# Substitutions in a nanobody designed against a cysteine methyltransferase

The nanobody covered a patch of loops and neighbouring helices on a cysteine methyltransferase from unclassified Candidatus Saccharibacteria.

Target sequence: MPNADFRVRVEKIISQLPADKVTTYGDVAALAGSAYASRVVGGIAHYGNPELPWHRLVNRRGGLAVGFPGGPDVQRQLLLQDGIQCIDNKVVNFEDLRWHPNFL

Starting nanobody: QVQLQESGGGLVQAGGSLRLSCAASGSEEDFLYMGWYRQAPGKLRELVAAISIDGGEYYADSVKGRFTISRDNAKNTVYLQMNSLKAEDTAVYYCNARVFEDNIVQRYWGQGTQVTVSS

Co-folded model of the target and the binder:
Amino acid sequence: MPNADFRVRVEKIISQLPADKVTTYGDVAALAGSAYASRVVGGIAHYGNPELPWHRLVNRRGGLAVGFPGGPDVQRQLLLQDGIQCIDNKVVNFEDLRWHPNFL
Amino acid sequence: QVQLQESGGGLVQAGGSLRLSCAASGSEEDFLYMGWYRQAPGKLRELVAAISIDGGEYYADSVKGRFTISRDNAKNTVYLQMNSLKAEDTAVYYCNARVFEDNIVQRYWGQGTQVTVSS
């Protein structure tokens, strides 16, 4: 599997993430065509285009990334600048804010 | 408050190399990202390369394999080594920094340095 093709698909998916929504490593992996590749999505986020909204990428329980550049406090403040609140490093109302893009 | 000063631009023949430097001053806070953007006449400013506080590197597809970003955290300085330069690399190159200060992520820009690649 060429990582470059998967990375391009992941970045395209993230570029479509609405400003008031979050997504998960697993959801992005599934959308990019490799549902079991959530760890690879994490690596792409780490080295990806920093203009993309990687701060709105959270784990399956809405939890922030320990390894986010500068730490989870930075991720939390970026989310807050988007109007997304966190408590105990988890997105408040995560299931309501979780992005479900239309495939039809 | 944060000031960014670019240097190292100039005129170079195609196939040649340049090394840009950007020194940051005016803050003792850690820089989350430092990076380089470029803007050619009549085009939008585009991200060229960036390096995060933990060393993660990003490159635009148009420069991968030719440009290398590096950072000296002790000096708050970022470098862009530009090899195998092409005419399409001609642009004003701007340094950018993202700083976490006062519980806000802020962006700062340098004034730019011209890179001109002649054929």

Numbering runs sequentially along each chain, without an antibody scheme. The patch included a loop carrying G48 to E51, another carrying G67 to G70, and a helix presenting V74, Q77, L78 and Q81.

All structures and binding effects here were computed, so they are plausible estimates and not measurements. Each variant was built on the baseline, the best design so far, and compared with it. Substitutions always refer to the nanobody.

## N103Y

N103, in CDR3, only brushed the target's Q77. N103Y was expected to lower affinity. The variant had no reliable binding pose, which the loss of so faint a contact did not explain.

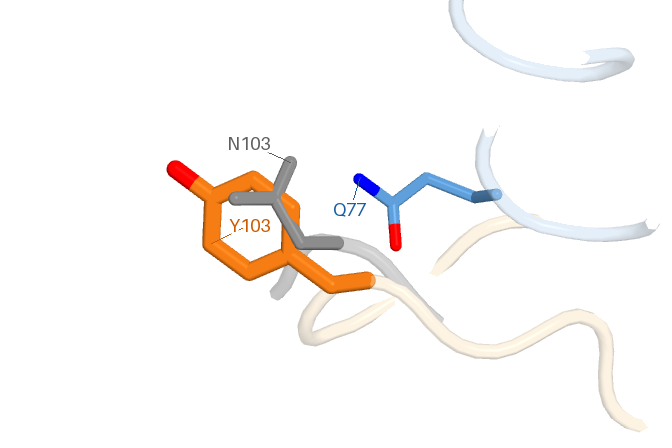
N103Y beside the target's Q77, with the old side chain gray, the new one orange and target residues blue. Here and below, any dashes link polar atoms that lie close in one sampled model; the text follows the consensus of the predictions, so the two can differ.

## N103D

The same asparagine near the target's Q77 became aspartate. The predicted outcome was a large loss of binding, again without a dependable pose. Since both a bulky ring and a similarly sized acid fared worse, asparagine may have supported the loop's shape.

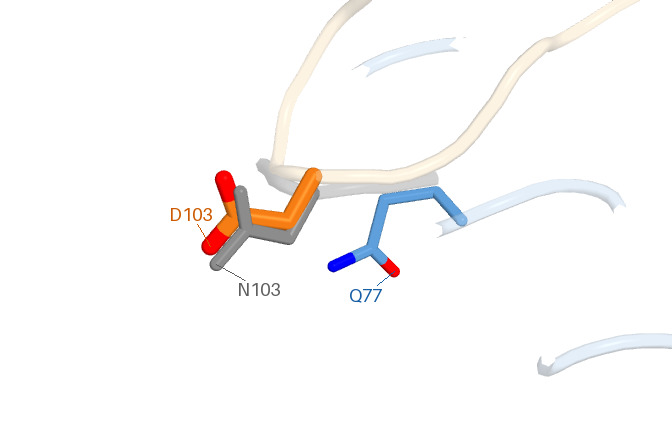
N103D beside the target's Q77.

## Y33R+S52K+I104G

Y33 in CDR1 lay against the target's P50 and P69, S52 in CDR2 had no steady contact, and I104 in CDR3 grazed Q81. According to the model, this combination likely diminished binding greatly. No trustworthy pose emerged. Losing a ring against the prolines could have hurt, but the substitutions were not separated.

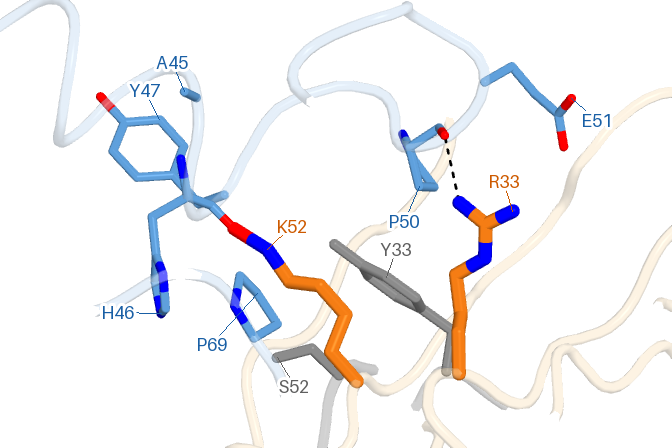
Y33R and S52K with target residues including P50, E51 and P69.

## F100I

F100, in CDR3, rested on the target's V74 and Q77. With F100I, the binder appeared in the prediction to bind about as tightly, and the baseline stayed. Isoleucine kept only V74. Elsewhere, the binder's Y33 left the target's P69, while its D54 gained contact with P69 and a hydrogen bond to the G70 backbone. A ring seemed dispensable at position 100.

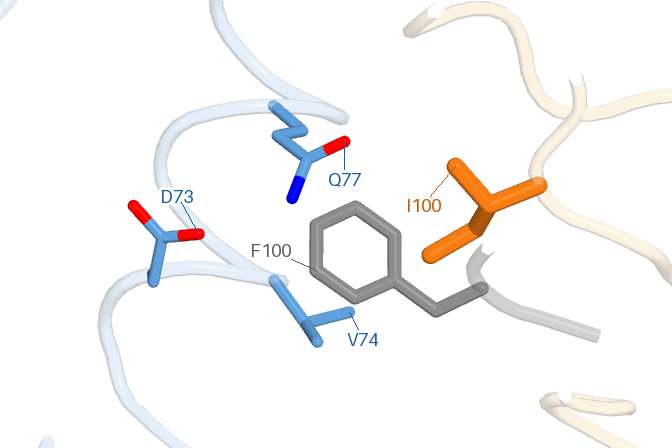
F100I with the target's D73, V74 and Q77.

## I104L

I104 lay at the fringe, just reaching the target's Q81. Grafting I104L onto the baseline left its predicted grip essentially unchanged, and it was not kept. Leucine skimmed Q77 and Q81, probably too lightly for the change in branching to matter.

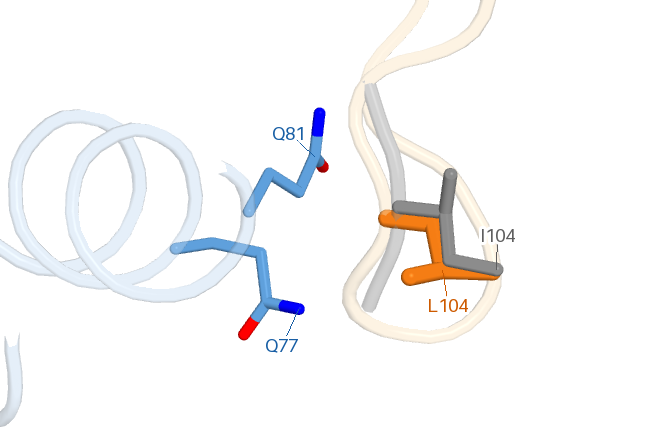
I104L near the target's Q77 and Q81.

## L32H+G56S+R98N

L32 in CDR1 touched the target's V74, and G56 in CDR2 grazed H46 and Y47. R98 in CDR3 lay against P50, hydrogen-bonded to its backbone and formed a salt bridge with E51. The combination was expected to lower affinity sharply. Its pose was uncertain. Asparagine lacks arginine's reach and charge, one possible cause among the three changes.

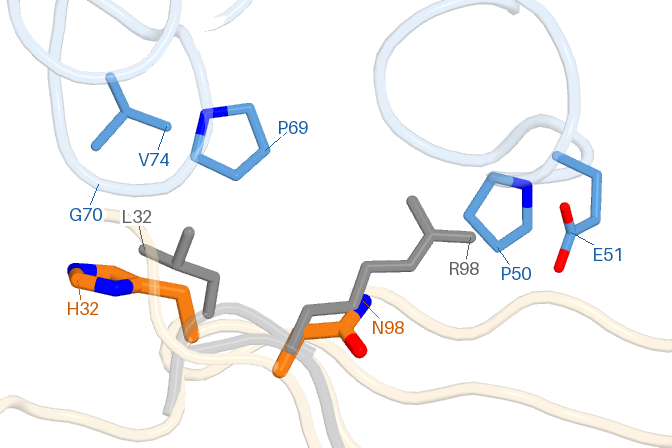
R98N and L32H, laid onto the earlier design's pose, with target residues including P50, E51 and V74.

## Y58I+R98V+R107K

Y58 in CDR2 covered the target's G48, N49 and P50, while R98 and R107 in CDR3 both paired with E51. The computed outcome was a large loss of binding. No convincing pose remained, perhaps because the ring and both arginines on this target loop were replaced together.

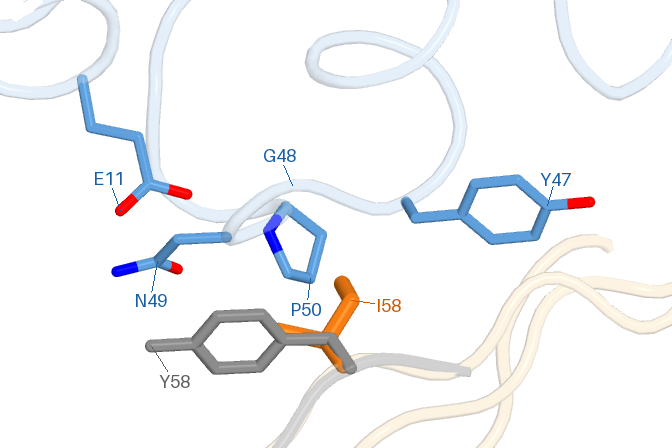
Y58I, laid onto the earlier design's pose, with target residues including G48, N49 and P50.

## Y58N+R98Q+V105Y

Y58 and R98 were replaced again, along with V105 in CDR3, which touched the target's L78 and made a backbone hydrogen bond to Q81. The model suggested that this greatly diminished binding. The variant could not be placed reliably. Like the previous two, it lacked the charge at position 98, a suggestive pattern that did not isolate a cause.

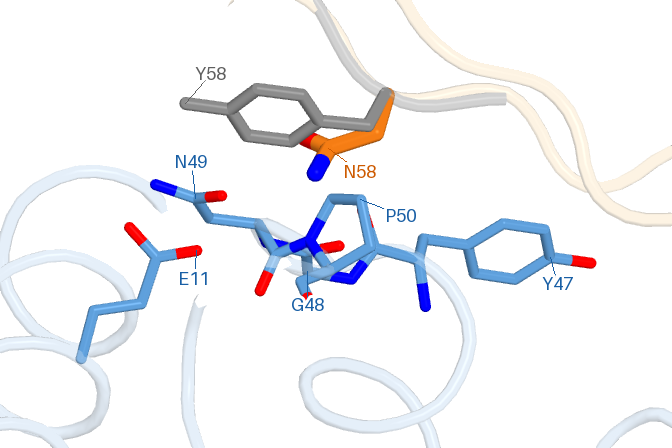
Y58N, laid onto the earlier design's pose, with target residues including G48, N49 and P50.

## R107D

R107 formed a salt bridge with the target's E51. With R107D, the modelled binder appeared to bind far less tightly. No settled pose was found. Charge reversal probably turned attraction to the glutamate into repulsion. The starting design was still the baseline.

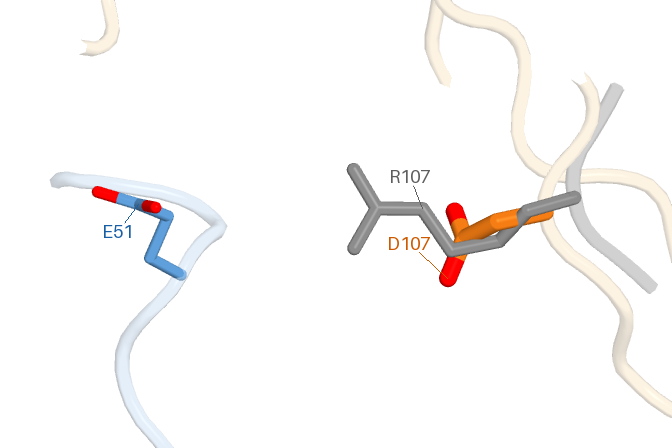
R107D beside the target's E51.

## D54N+Y58H+F100L

D54 in CDR2 lightly touched the target's H46, G67 and P69. Y58 covered G48 to P50, and F100 met V74 and Q77. Grafting these substitutions onto the baseline improved its predicted grip, and all three were carried forward.

N54 hydrogen-bonded to the target's G67 backbone and leaned on P69. H58 kept tyrosine's packing and added hydrogen bonds to the backbone of Y47 and N49, while L100 retained Q77. Loops often expose backbone groups, and satisfying these may have helped, although no single substitution could be credited.

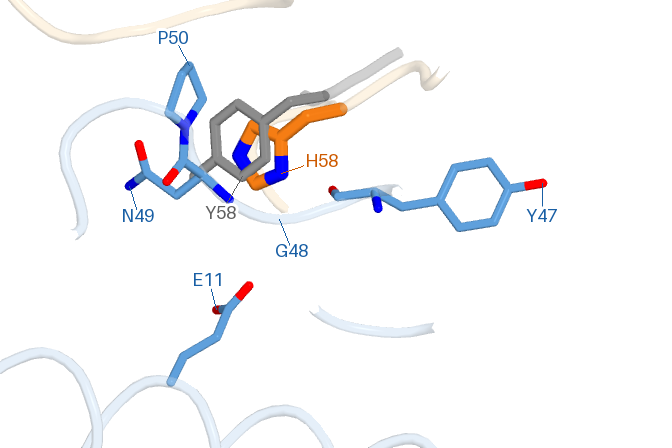
Y58H with target residues including Y47, G48, N49 and P50.

## H58Y+R98K+L100I

H58 bonded to the target's Y47 and N49, R98 engaged P50 and E51, and L100 touched Q77. These substitutions were expected to lower affinity.

Y58 still packed but lost the hydrogen bonds. K98 kept only the bond to the P50 backbone, and I100 shifted to V74. The binder's N54 also lost its bond to G67, and its N103 came away from Q77. The thinner polar network plausibly explained the decline, and lysine's charge had not preserved the salt bridge.

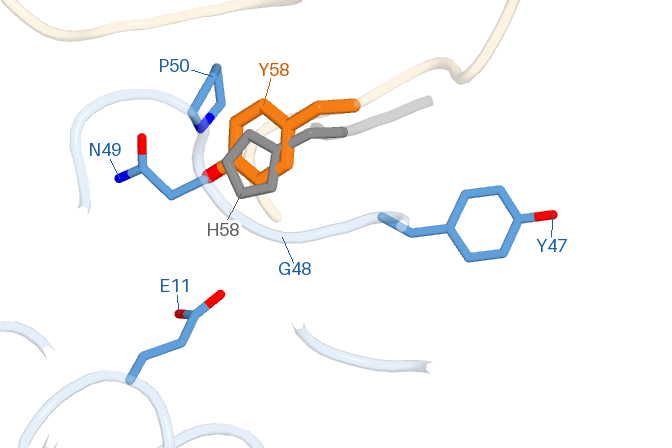
H58Y with target residues including Y47, G48, N49 and P50.

## S52G

In the current baseline, S52 sat against the target's P69. The predicted outcome of S52G was a large loss of binding. Glycine made no steady contact. Removing the side chain may have left a gap and made CDR2 more flexible.

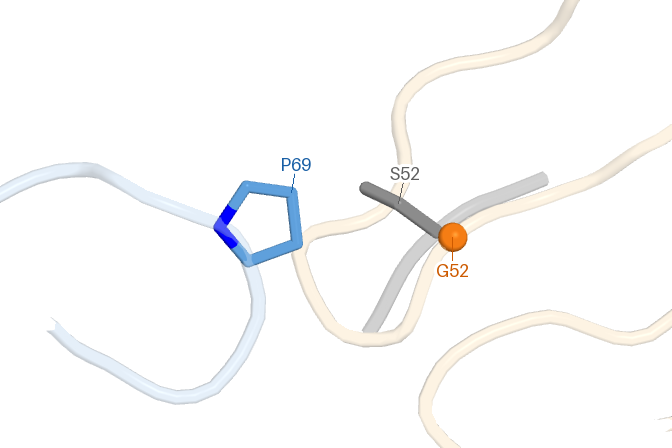
S52G beside the target's P69.

## H58S

H58 both covered and hydrogen-bonded to the target's Y47 to P50 stretch. By the model's account, H58S likely diminished binding severely. There was no credible pose. Serine is polar but was probably too short to cover the loop as histidine or tyrosine had.

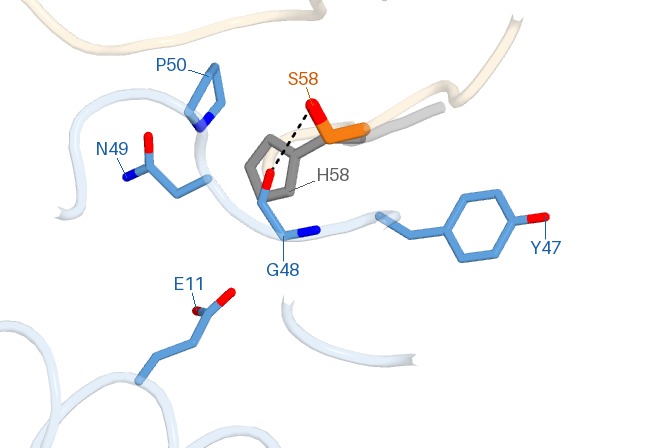
H58S with target residues including Y47, G48, N49 and P50.

## I53Y

I53, in CDR2, pressed on the target's P69. With I53Y, the binder was predicted to bind much less tightly. Its placement became uncertain, possibly because the longer ring could not fit against this loop.

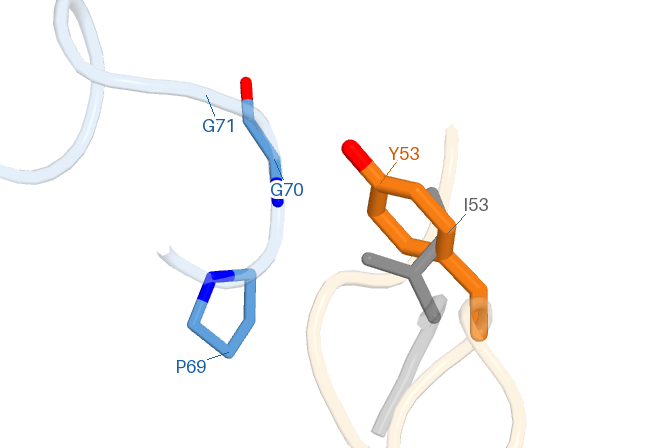
I53Y, laid onto the earlier design's pose, with the target's P69, G70 and G71.

## N54V

N54 bonded to the target's G67 backbone and touched P69. Grafting N54V onto the baseline greatly loosened its computed grip. No reliable pose survived. Unlike asparagine or aspartate, valine has no side-chain hydrogen-bonding group, and its branching may also have strained CDR2.

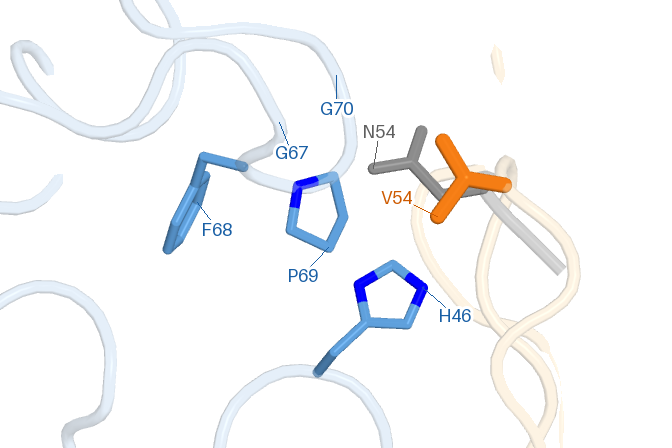
N54V with target residues including G67, P69 and G70.

## L32W

L32 touched only the target's V74. L32W was expected to raise affinity and joined the baseline. Tryptophan spanned P69, V74 and L78, probably burying more hydrophobic surface between loop and helix. The binder's L100 also gained V74, while its N103 lost Q77.

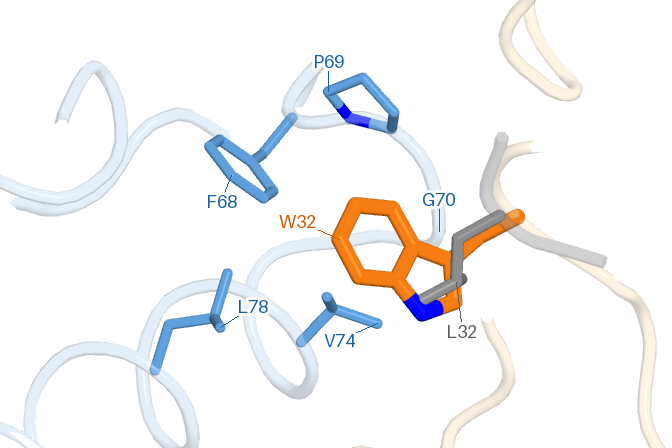
L32W with target residues including P69, V74 and L78.

## W32F

W32 lay across the target's P69, V74 and L78. The predicted outcome of W32F was a further gain in binding, and it was kept. Phenylalanine held P69 and V74 but gave up L78, so contacts alone did not explain the gain. The smaller ring may simply have fitted more comfortably.

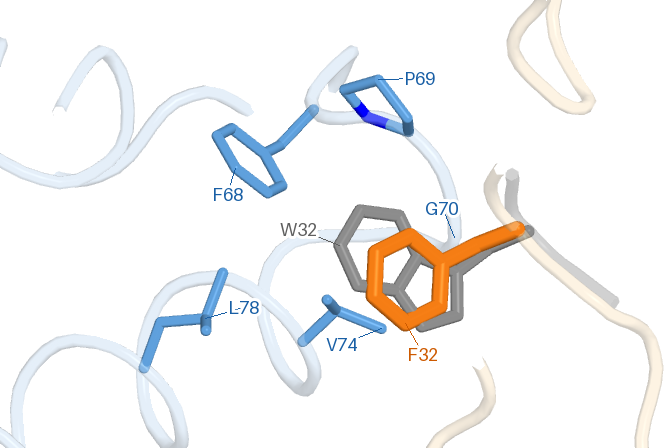
W32F with target residues including P69, V74 and L78.

## The resulting design

The best design carried L32F+D54N+Y58H+F100L. It was predicted to bind far better than the start, with a confidently modelled interface.

Final nanobody: QVQLQESGGGLVQAGGSLRLSCAASGSEEDFFYMGWYRQAPGKLRELVAAISINGGEHYADSVKGRFTISRDNAKNTVYLQMNSLKAEDTAVYYCNARVLEDNIVQRYWGQGTQVTVSS

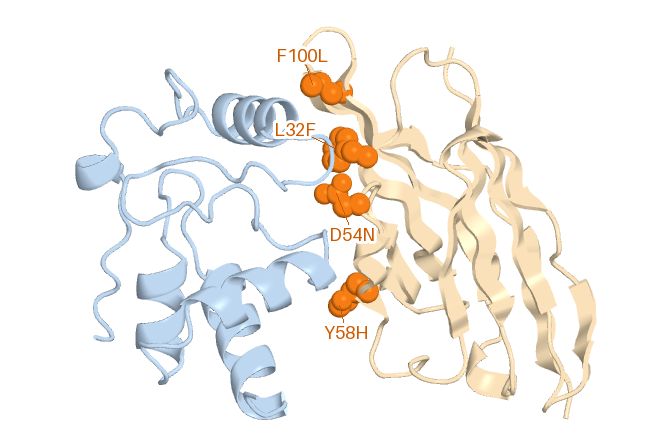
The whole final complex, with the target pale blue, the binder pale orange and side chains differing from the start as orange spheres.

## What the predictions favored for this target

Around the target's P50 and E51, the predictions favored a ring at binder position 58, apparently best a histidine that also bonded to the loop backbone. They supported keeping R98 and R107 opposite E51, although R98 was only ever changed in combination. The binder's Y33, L47 and A50 also packed against P50, and its Y37 hydrogen-bonded to E51.

Around the target's P69, they favored the binder's small S52, aliphatic I53 and polar N54. Between P69 and V74, position 32 did best with a hydrophobic ring, phenylalanine ahead of tryptophan. Along the helix, the binder's V105 met L78 and Q81, position 100 accepted several hydrophobic side chains, and position 104 tolerated leucine.

The predictions argued against an acid facing the target's E51 and, in the binder, against glycine at 52, tyrosine at 53, valine at 54 and serine at 58. They also favored leaving the binder's N103 in place, despite how little it touched the target.